Designing a nanobody against a Pseudonocardia DUF2505 protein

The target is a DUF2505 domain-containing protein from Pseudonocardia, or possibly one domain of it.

Target sequence: MARQIYHRSTSTFPADKVYSVLIDQDQLKARLHELGGPGAALLHYSVDGDGVRYRLQHGIDTGKLPSPVQGLAPTGLRIERTESLRPDGPGRYTGTVDVEIVGAPASMTGLLRLTDIAEGSEFVIDGTVTVKVPLIGGKMEGVVAASVQELLDAETEFTHEWLARTSP

Starting nanobody, numbered sequentially along the chain: QVKLQESGGGLVQPGESLTLSCAVSVRGFSKYALGWYRQAPGKQREMVASISNSDDIYYLDSVKGRFTVSRDNTKNTVKLQMNSLKPEDTAIYYCNAILDDGDDITFYWGQGTQVTVSS

Computed backbone of the complex, before any changes:
Amino acid sequence: MARQIYHRSTSTFPADKVYSVLIDQDQLKARLHELGGPGAALLHYSVDGDGVRYRLQHGIDTGKLPSPVQGLAPTGLRIERTESLRPDGPGRYTGTVDVEIVGAPASMTGLLRLTDIAEGSEFVIDGTVTVKVPLIGGKMEGVVAASVQELLDAETEFTHEWLARTSP
Amino acid sequence: QVKLQESGGGLVQPGESLTLSCAVSVRGFSKYALGWYRQAPGKQREMVASISNSDDIYYLDSVKGRFTVSRDNTKNTVKLQMNSLKPEDTAIYYCNAILDDGDDITFYWGQGTQVTVSS
């Protein structure tokens, strides 16, 4: 049974400004350095139509994983995350996220939406986590989804700090 | 209390076969999910194959069709038949047992057995 992820954040900056920061390679590399863990790297970055597509590598030491998942990753995890974003009308950007855990039958897929709102902009991630481990996959989907929420919270905070620092 | 002992590793040429076996010292073996993981130097440990307490089976895509996992609940063993071995299959292979008792998920690991496929 797949587990849903929904994450909404808001900014006082308009969607065009938030987009420019989200796709900024310097921002992506700095975010990976701070939040990406061991072996974090920007693996690929390219133009995808009128937007961008990029692939990130994250690493997580075992001791930083939630207790129920540590047993599956005694030497840690490596995660490849592919995102795309592109313009989709005035003040609107859409895209996708796909996450694969290297060597494990666990993945996430989702849709991204960044839009203008009255007081700035909102960014929404709406997706699902699937863990295909016999016996315990459903319980682990819940644990993984909670960890994804925590990471998305941290990434949002990083982006907001970046916006504040680079937008006088 | 729960002990897992792997055997059957070794040095082989590309295209050859090996059978890994894991003896699991536990009561209620039929309630456990069993699996094989591998770890090459400098890489993350990855699940290669698993077999549930209901005989549901998973394989890593790169070994599908070449490797076969099986369990024997009367001998408390899980085996991995590895055919058509390639140099990229070189790793330490670990036996794993999982028990979910409703409240806790418990993982047990063996010490590992080396499989080396010469290039």
């Amino acid at each position: 049974m797949a587990r849903q992820i929904y994450h909404r954040s808001t900014s006082t900056f308009p969607a065009d400004k938030v987009y420019s920061v989200l796709i900024d390679q310097d921002q992506l590399k700095a975010r990976l350095h701070e939040l990406g863990g061991p072996g974090a790297a920007l693996l690929h970055y390219s133009v995808d139509g009128d937007g961008v597509r990029y692939r990130l590598q994250h690493g997580i030491d075992t001791g930083k994983l939630p207790s129920p998942v540590q047993g599956l990753a005694p030497t840690g995890l490596r995660i490849e995350r592919t995102e795309s974003l592109r313009p989709d009308g005035p003040g609107r950007y859409t895209g996708t996220v796909d996450v694969e855990i290297v060597g494990a039958p666990a993945s996430m897929t989702g849709l991204l939406r960044l839009t203008d709102i009255a007081e700035g902009s909102e960014f929404v991630i709406d997706g699902t986590v699937t863990v295909k481990v016999p016996l315990i996959g459903g319980k682990m989907e819940g644990v993984v989804a909670a960890s994804v929420q925590e990471l998305l919270d941290a990434e949002t905070e990083f982006t907001h700090e970046w916006l504040a620092r680079t937008s006088p | 209390q729960v002990k897992l002992q792997e055997s059957g590793g070794g040095l082989v040429q590309p295209g050859e076969s090996l059978t890994l076996s894991c003896a699991v010292s536990v009561r209620g073996f039929s309630k456990y999910a069993l699996g094989w993981y591998r770890q090459a130097p400098g890489k993350q440990r990855e699940m290669v194959a698993s077999i549930s307490n209901s005989d549901d089976i998973y394989y890593l895509d790169s070994v599908k069709g070449r490797f076969t996992v099986s369990r024997d609940n009367t001998k408390n063993t899980v085996k991995l038949q590895m055919n058509s071995l390639k140099p990229e299959d070189t790793a330490i292979y670990y036996c794993n047992a999982i028990l979910d008792d409703g409240d806790d998920i418990t993982f047990y690991w063996g010490q590992g057995t080396q499989v080396t496929v010469s290039s």

All structures and effects described here come from computation, and none has been measured in an experiment.

What does A33F, in the nanobody's CDR1, do to the starting design? Predicted binding is reduced. Ala33 rests against the target's Leu135, whereas the mutant cannot be placed reliably on the target. A rigid aromatic ring may be too bulky here.

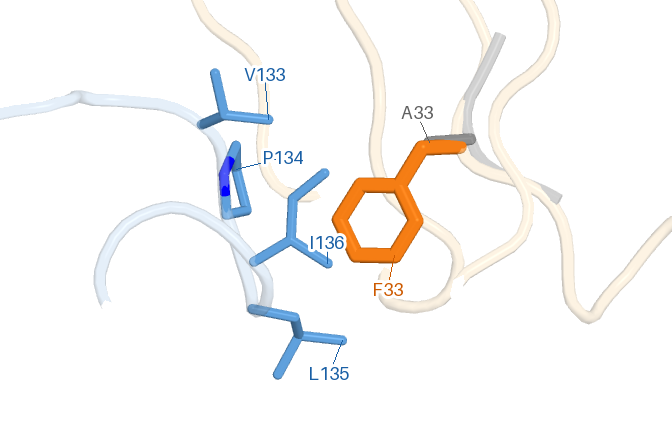
A33F beside the target's Val133, Pro134, Leu135 and Ile136, with the old side chain in gray, the new one in orange and target residues in blue. In every panel, a dashed line is a polar contact in that particular model; the text goes by what most predictions agree on, which may be fewer bonds.

How does N53S in CDR2 fare? It is expected to hurt. Asn53 only grazes the target's Leu135, and the serine mutant has no dependable modelled complex. So faint a contact does not explain the loss.

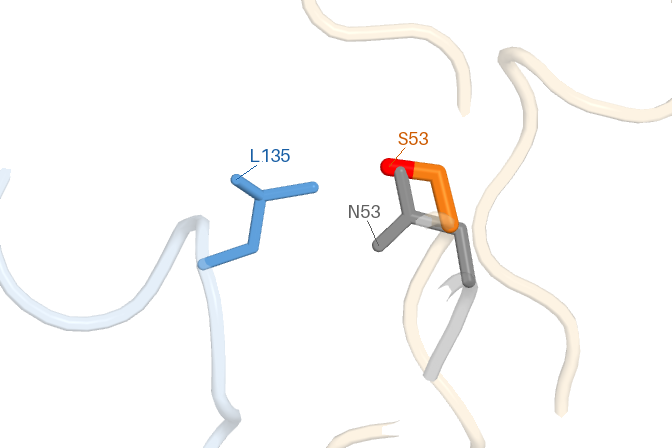
N53S near the target's Leu135.

Does K31N in CDR1 make a difference? Predicted binding is essentially unchanged, and the starting design remains the incumbent, the best so far. Lys31 just brushes the target's Leu135, so its charge may matter little, though the mutant's placement is uncertain.

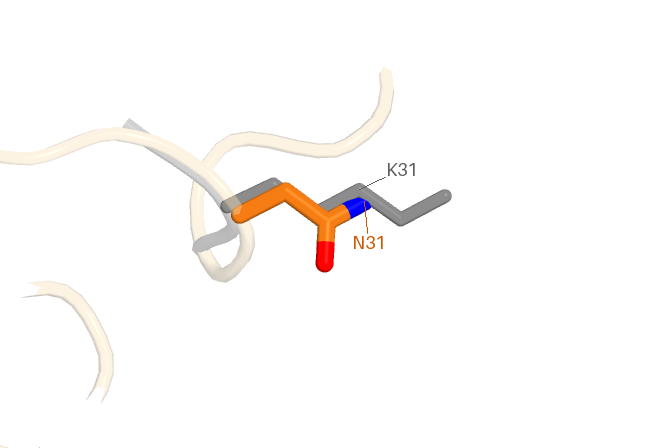
K31N, with no target residue close enough to be drawn.

What about Y58S in CDR2? The mutant is less likely to bind, by the model. Tyr58 lies against the target's loop residue Pro105. The mutant's position is unresolved, but aromatic rings stack well on proline, and serine probably cannot replace that surface.

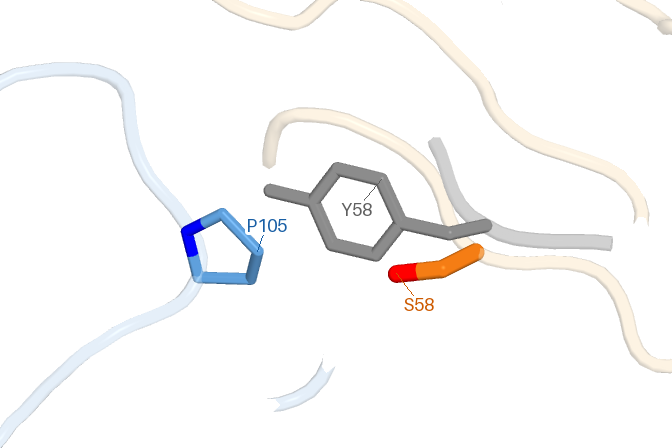
Y58S beside the target's Pro105.

What follows from D100W in CDR3? Predicted binding is reduced. Asp100 touches the target's Leu135 and Ile136 and forms a salt bridge with its Lys139. No trustworthy arrangement emerges with tryptophan, which lacks the negative charge that pairing needs.

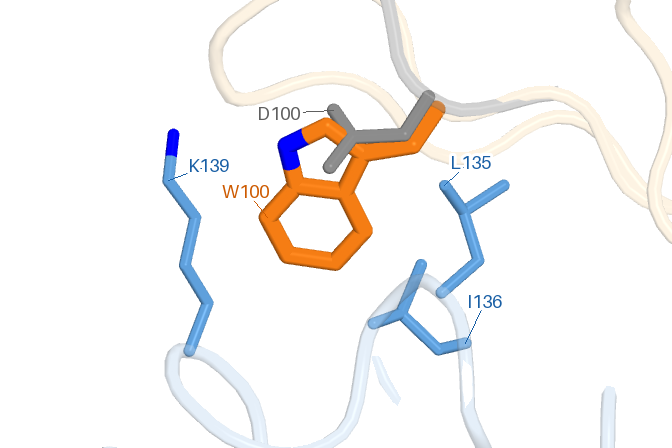
D100W with the target's Leu135, Ile136 and Lys139.

How does the design respond to F107N in CDR3? This edit is expected to hurt. Phe107 covers the target's helical residues Gly71, Leu72 and Ile136. The mutant does not settle convincingly, and a polar amide is plausibly a poor match for this nonpolar patch.

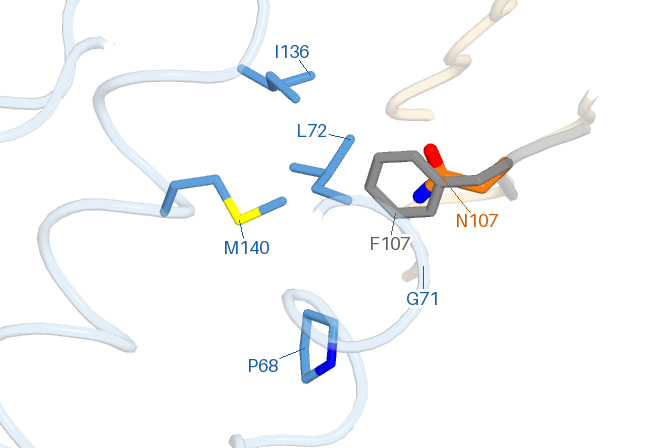
F107N near the target's Gly71, Leu72 and Ile136.

And F107W at the same position? Predicted binding stays about level, so the incumbent stands. Tryptophan may preserve the hydrophobic character that Phe107 offers the target's Leu72 and Ile136, but its own contacts cannot be established.

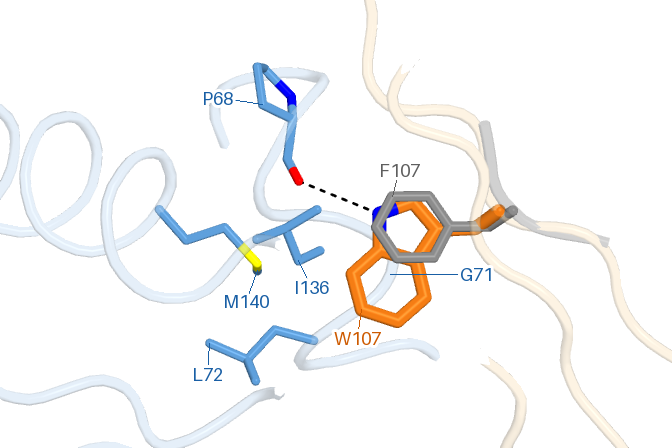
F107W near the target's Gly71, Leu72 and Ile136.

What happens with I57T/F107V, which edits CDR2 and CDR3 together? Predicted binding is improved, and this mutant becomes the incumbent. Val107 keeps contact with the target's Gly71 and Leu72 but gives up Ile136, while neither Ile57 nor Thr57 touches the target consistently. A compact hydrophobic side chain evidently can serve at 107, but neither edit is tested alone, so the gain belongs to the pair.

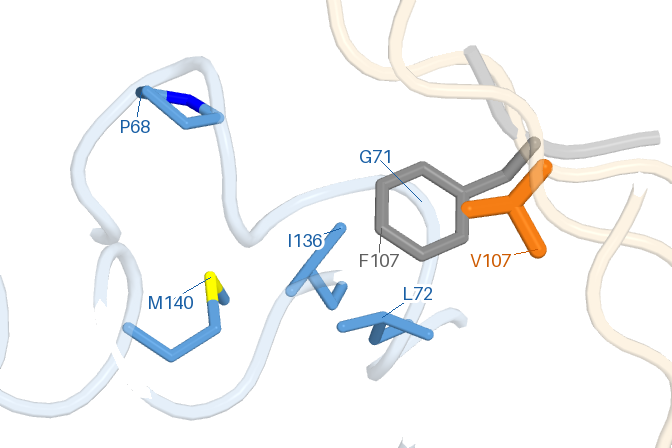
The F107V edit near the target's Gly71, Leu72 and Ile136.

How does S50Y in CDR2 compare with this incumbent? It is less likely to bind, by the model. Ser50 sits against the target's Pro134, and the tyrosine mutant finds no reliable fit. There may be too little room for a ring.

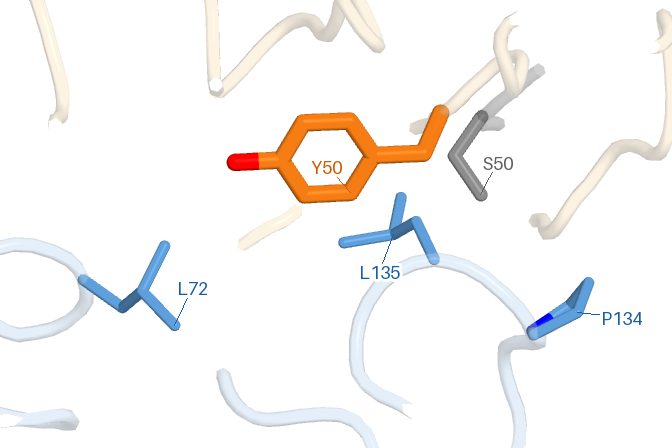
S50Y with the target's Leu72, Pro134 and Leu135.

What does A33L do in CDR1? It is expected to help and is carried forward. In the incumbent, Ala33 meets the target's Pro134 and Leu135, whereas Leu33 reaches its Ile136. The target's Pro134 also loses the nanobody's Ser50 and gains its Asp56 and Tyr58. Leucine seems to offer hydrophobic reach without the rigid bulk of phenylalanine, although that edit was made on an earlier design.

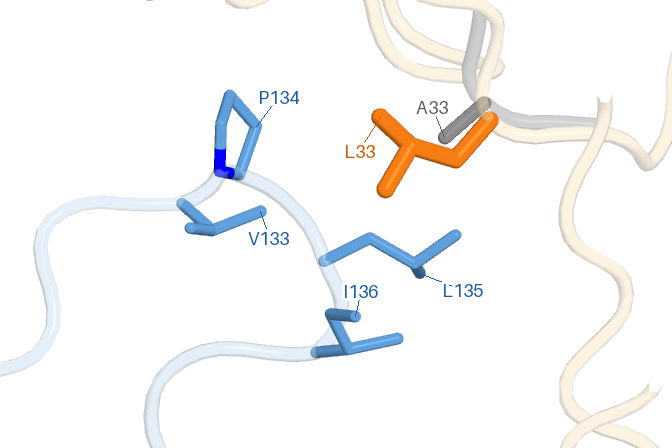
A33L beside the target's Val133, Pro134, Leu135 and Ile136.

What is the effect of Y58A in CDR2? Predicted binding is greatly reduced. Tyr58 now spans the target's Pro105 and Pro134, and alanine retains only Pro134. In the framework, the nanobody's Gln44 loses the target's Val102, and its Met47 loses the target's Val133. Together with Y58S, this suggests that the ring helps seat the nanobody against these loops.

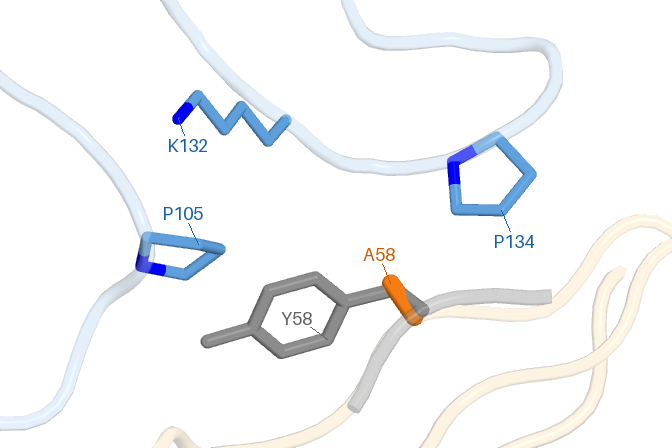
Y58A with the target's Pro105, Lys132 and Pro134.

Where does I105F in CDR3 lead? The mutant is more likely to bind, by the model, and takes over as incumbent. The nanobody's Ile105 contacts the target's Lys139 and Met140, and Phe105 keeps both while adding Val69 and Ile136. The nanobody's Leu33 also picks up the target's Pro134, and its Asp100 nestles against the target's Lys139. The broader ring probably fills the hydrophobic space between the target's helices more fully.

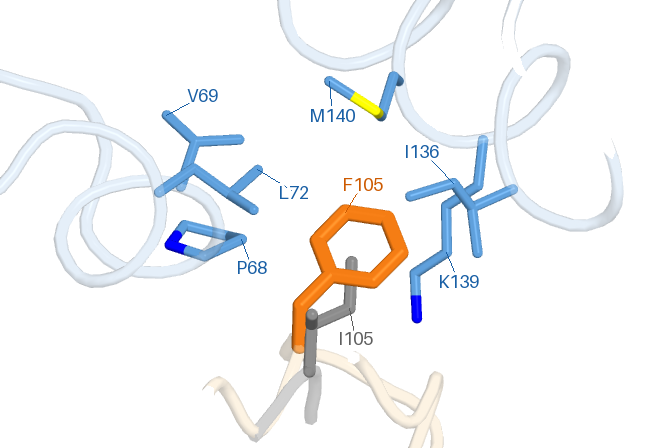
I105F among the target's Val69, Ile136, Lys139 and Met140.

What if L33A restores the original CDR1 residue? Predicted binding falls sharply. Leu33 is in contact with the target's Pro134 and Ile136, and with alanine no credible complex is found. This supports the idea that a methyl group is too short to do leucine's job.

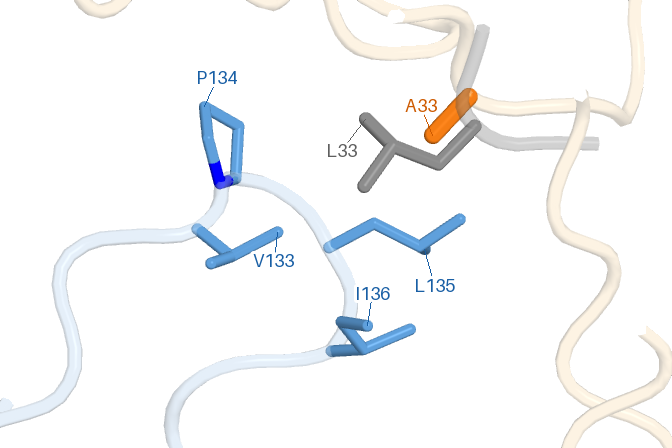
L33A beside the target's Val133, Pro134, Leu135 and Ile136.

How does D100G in CDR3 turn out? It is expected to hurt. Asp100 lies against the target's Lys139 and pairs with its charge, while glycine hardly reaches it. Both a large and a tiny replacement have now done worse, which points to the missing charge more than to size.

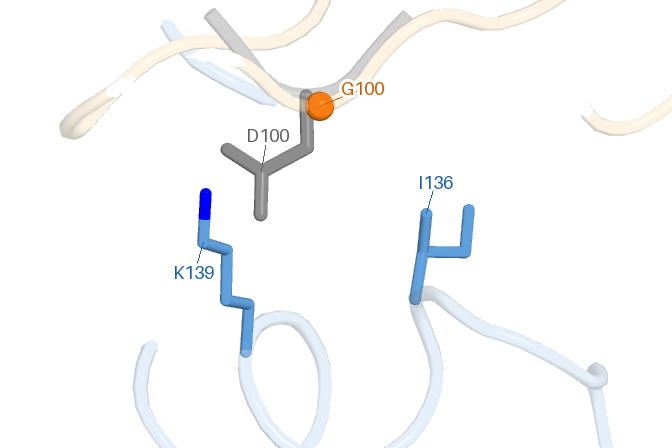
D100G with the target's Ile136 and Lys139.

What comes of S52F in CDR2? Predicted binding is improved, making this the new incumbent. Ser52 only skims the target's Pro134 and Leu135, but Phe52 presses against Leu135. The nanobody's Ser50 regains the target's Pro134, and its Asp56 forms a hydrogen bond to the backbone of the target's Leu135. The ring likely shelters that leucine from water, and the hydrogen bond may contribute too.

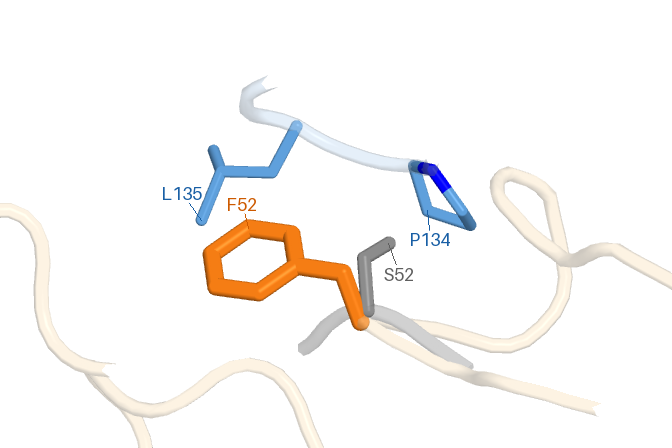
S52F beside the target's Pro134 and Leu135.

Does G28D in CDR1 change anything? Predicted binding is about the same, and the edit is not kept. Neither Gly28 nor Asp28 makes lasting contact with the target, so the added charge presumably has no partner there.

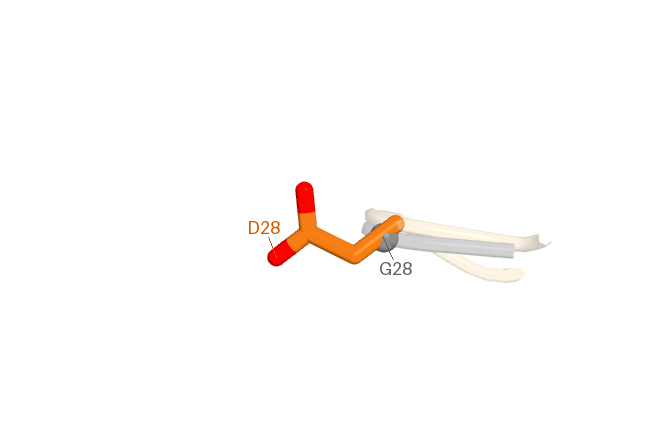
G28D, with no target residue near enough to be drawn.

What about N53S/T106S, in CDR2 and CDR3? The mutant is far less likely to bind, by the model. Neither Asn53 nor Thr106 holds a consistent contact in the incumbent, and the mutant's placement is doubtful, so the contacts offer no explanation. N53S was also unfavorable alone earlier, but the share of each edit here is unknown.

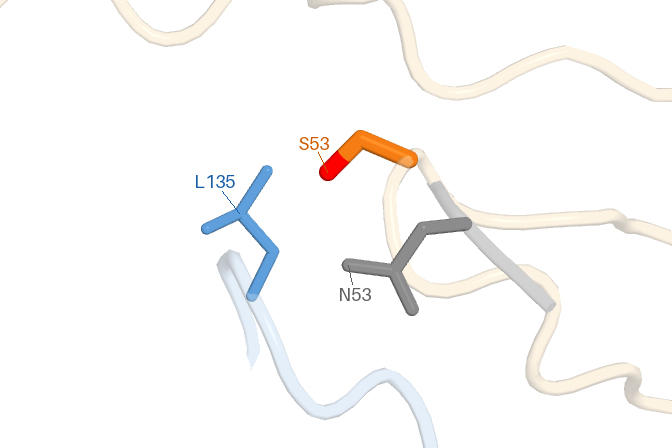
The N53S edit near the target's Leu135.

How does G28D/D104N, in CDR1 and CDR3, compare? Predicted binding is effectively unchanged, so the incumbent stays. Asp28 again has no regular partner, and Asn104 touches the target's Pro68 just as Asp104 does. That contact apparently does not need a charge.

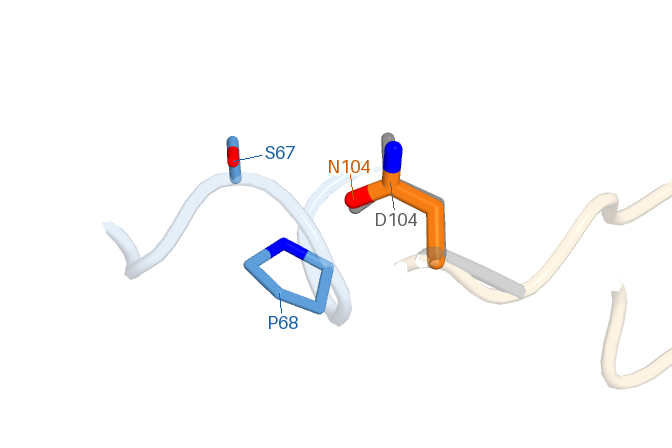
The D104N edit beside the target's Ser67 and Pro68.

The best design overall carries A33L/S52F/I57T/I105F/F107V. Its predicted binding is greatly improved over the start, and its interface is modelled with confidence.

Final nanobody: QVKLQESGGGLVQPGESLTLSCAVSVRGFSKYLLGWYRQAPGKQREMVASIFNSDDTYYLDSVKGRFTVSRDNTKNTVKLQMNSLKPEDTAIYYCNAILDDGDDFTVYWGQGTQVTVSS

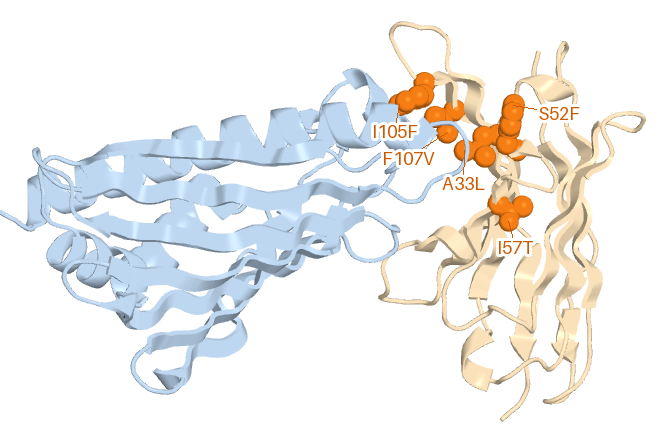
The whole final complex, with the target in pale blue, the nanobody in pale orange and the side chains that differ from the start as orange spheres.

The predictions favor a nanobody that covers the target's hydrophobic helices and neighboring loops with side chains of well-matched size. On the helices, they favor an aromatic ring at nanobody position 105, against the target's Pro68, Val69, Ile136, Lys139 and Met140, and an acidic residue at 100 to pair with Lys139. Nanobody position 107, over the target's Gly71 and Leu72, appears to need a hydrophobic residue, with valine retained alongside Thr57. Around the loops, they favor the nanobody's Leu33 against the target's Pro134 and Ile136, Phe52 against its Leu135, a small Ser50 against its Pro134, and Tyr58 across its Pro105 and Pro134.

Hydrogen bonds to the target's backbone help complete the modelled interface, linking the nanobody's Met47, Asp56 and Trp109 to the target's Gly103, Leu135 and Gly71, respectively, though these nanobody positions were never varied. The predictions argue against phenylalanine or alanine at nanobody position 33, tyrosine at 50, serine at 53, a small residue at 58, loss of the charge at 100 and a polar amide at 107.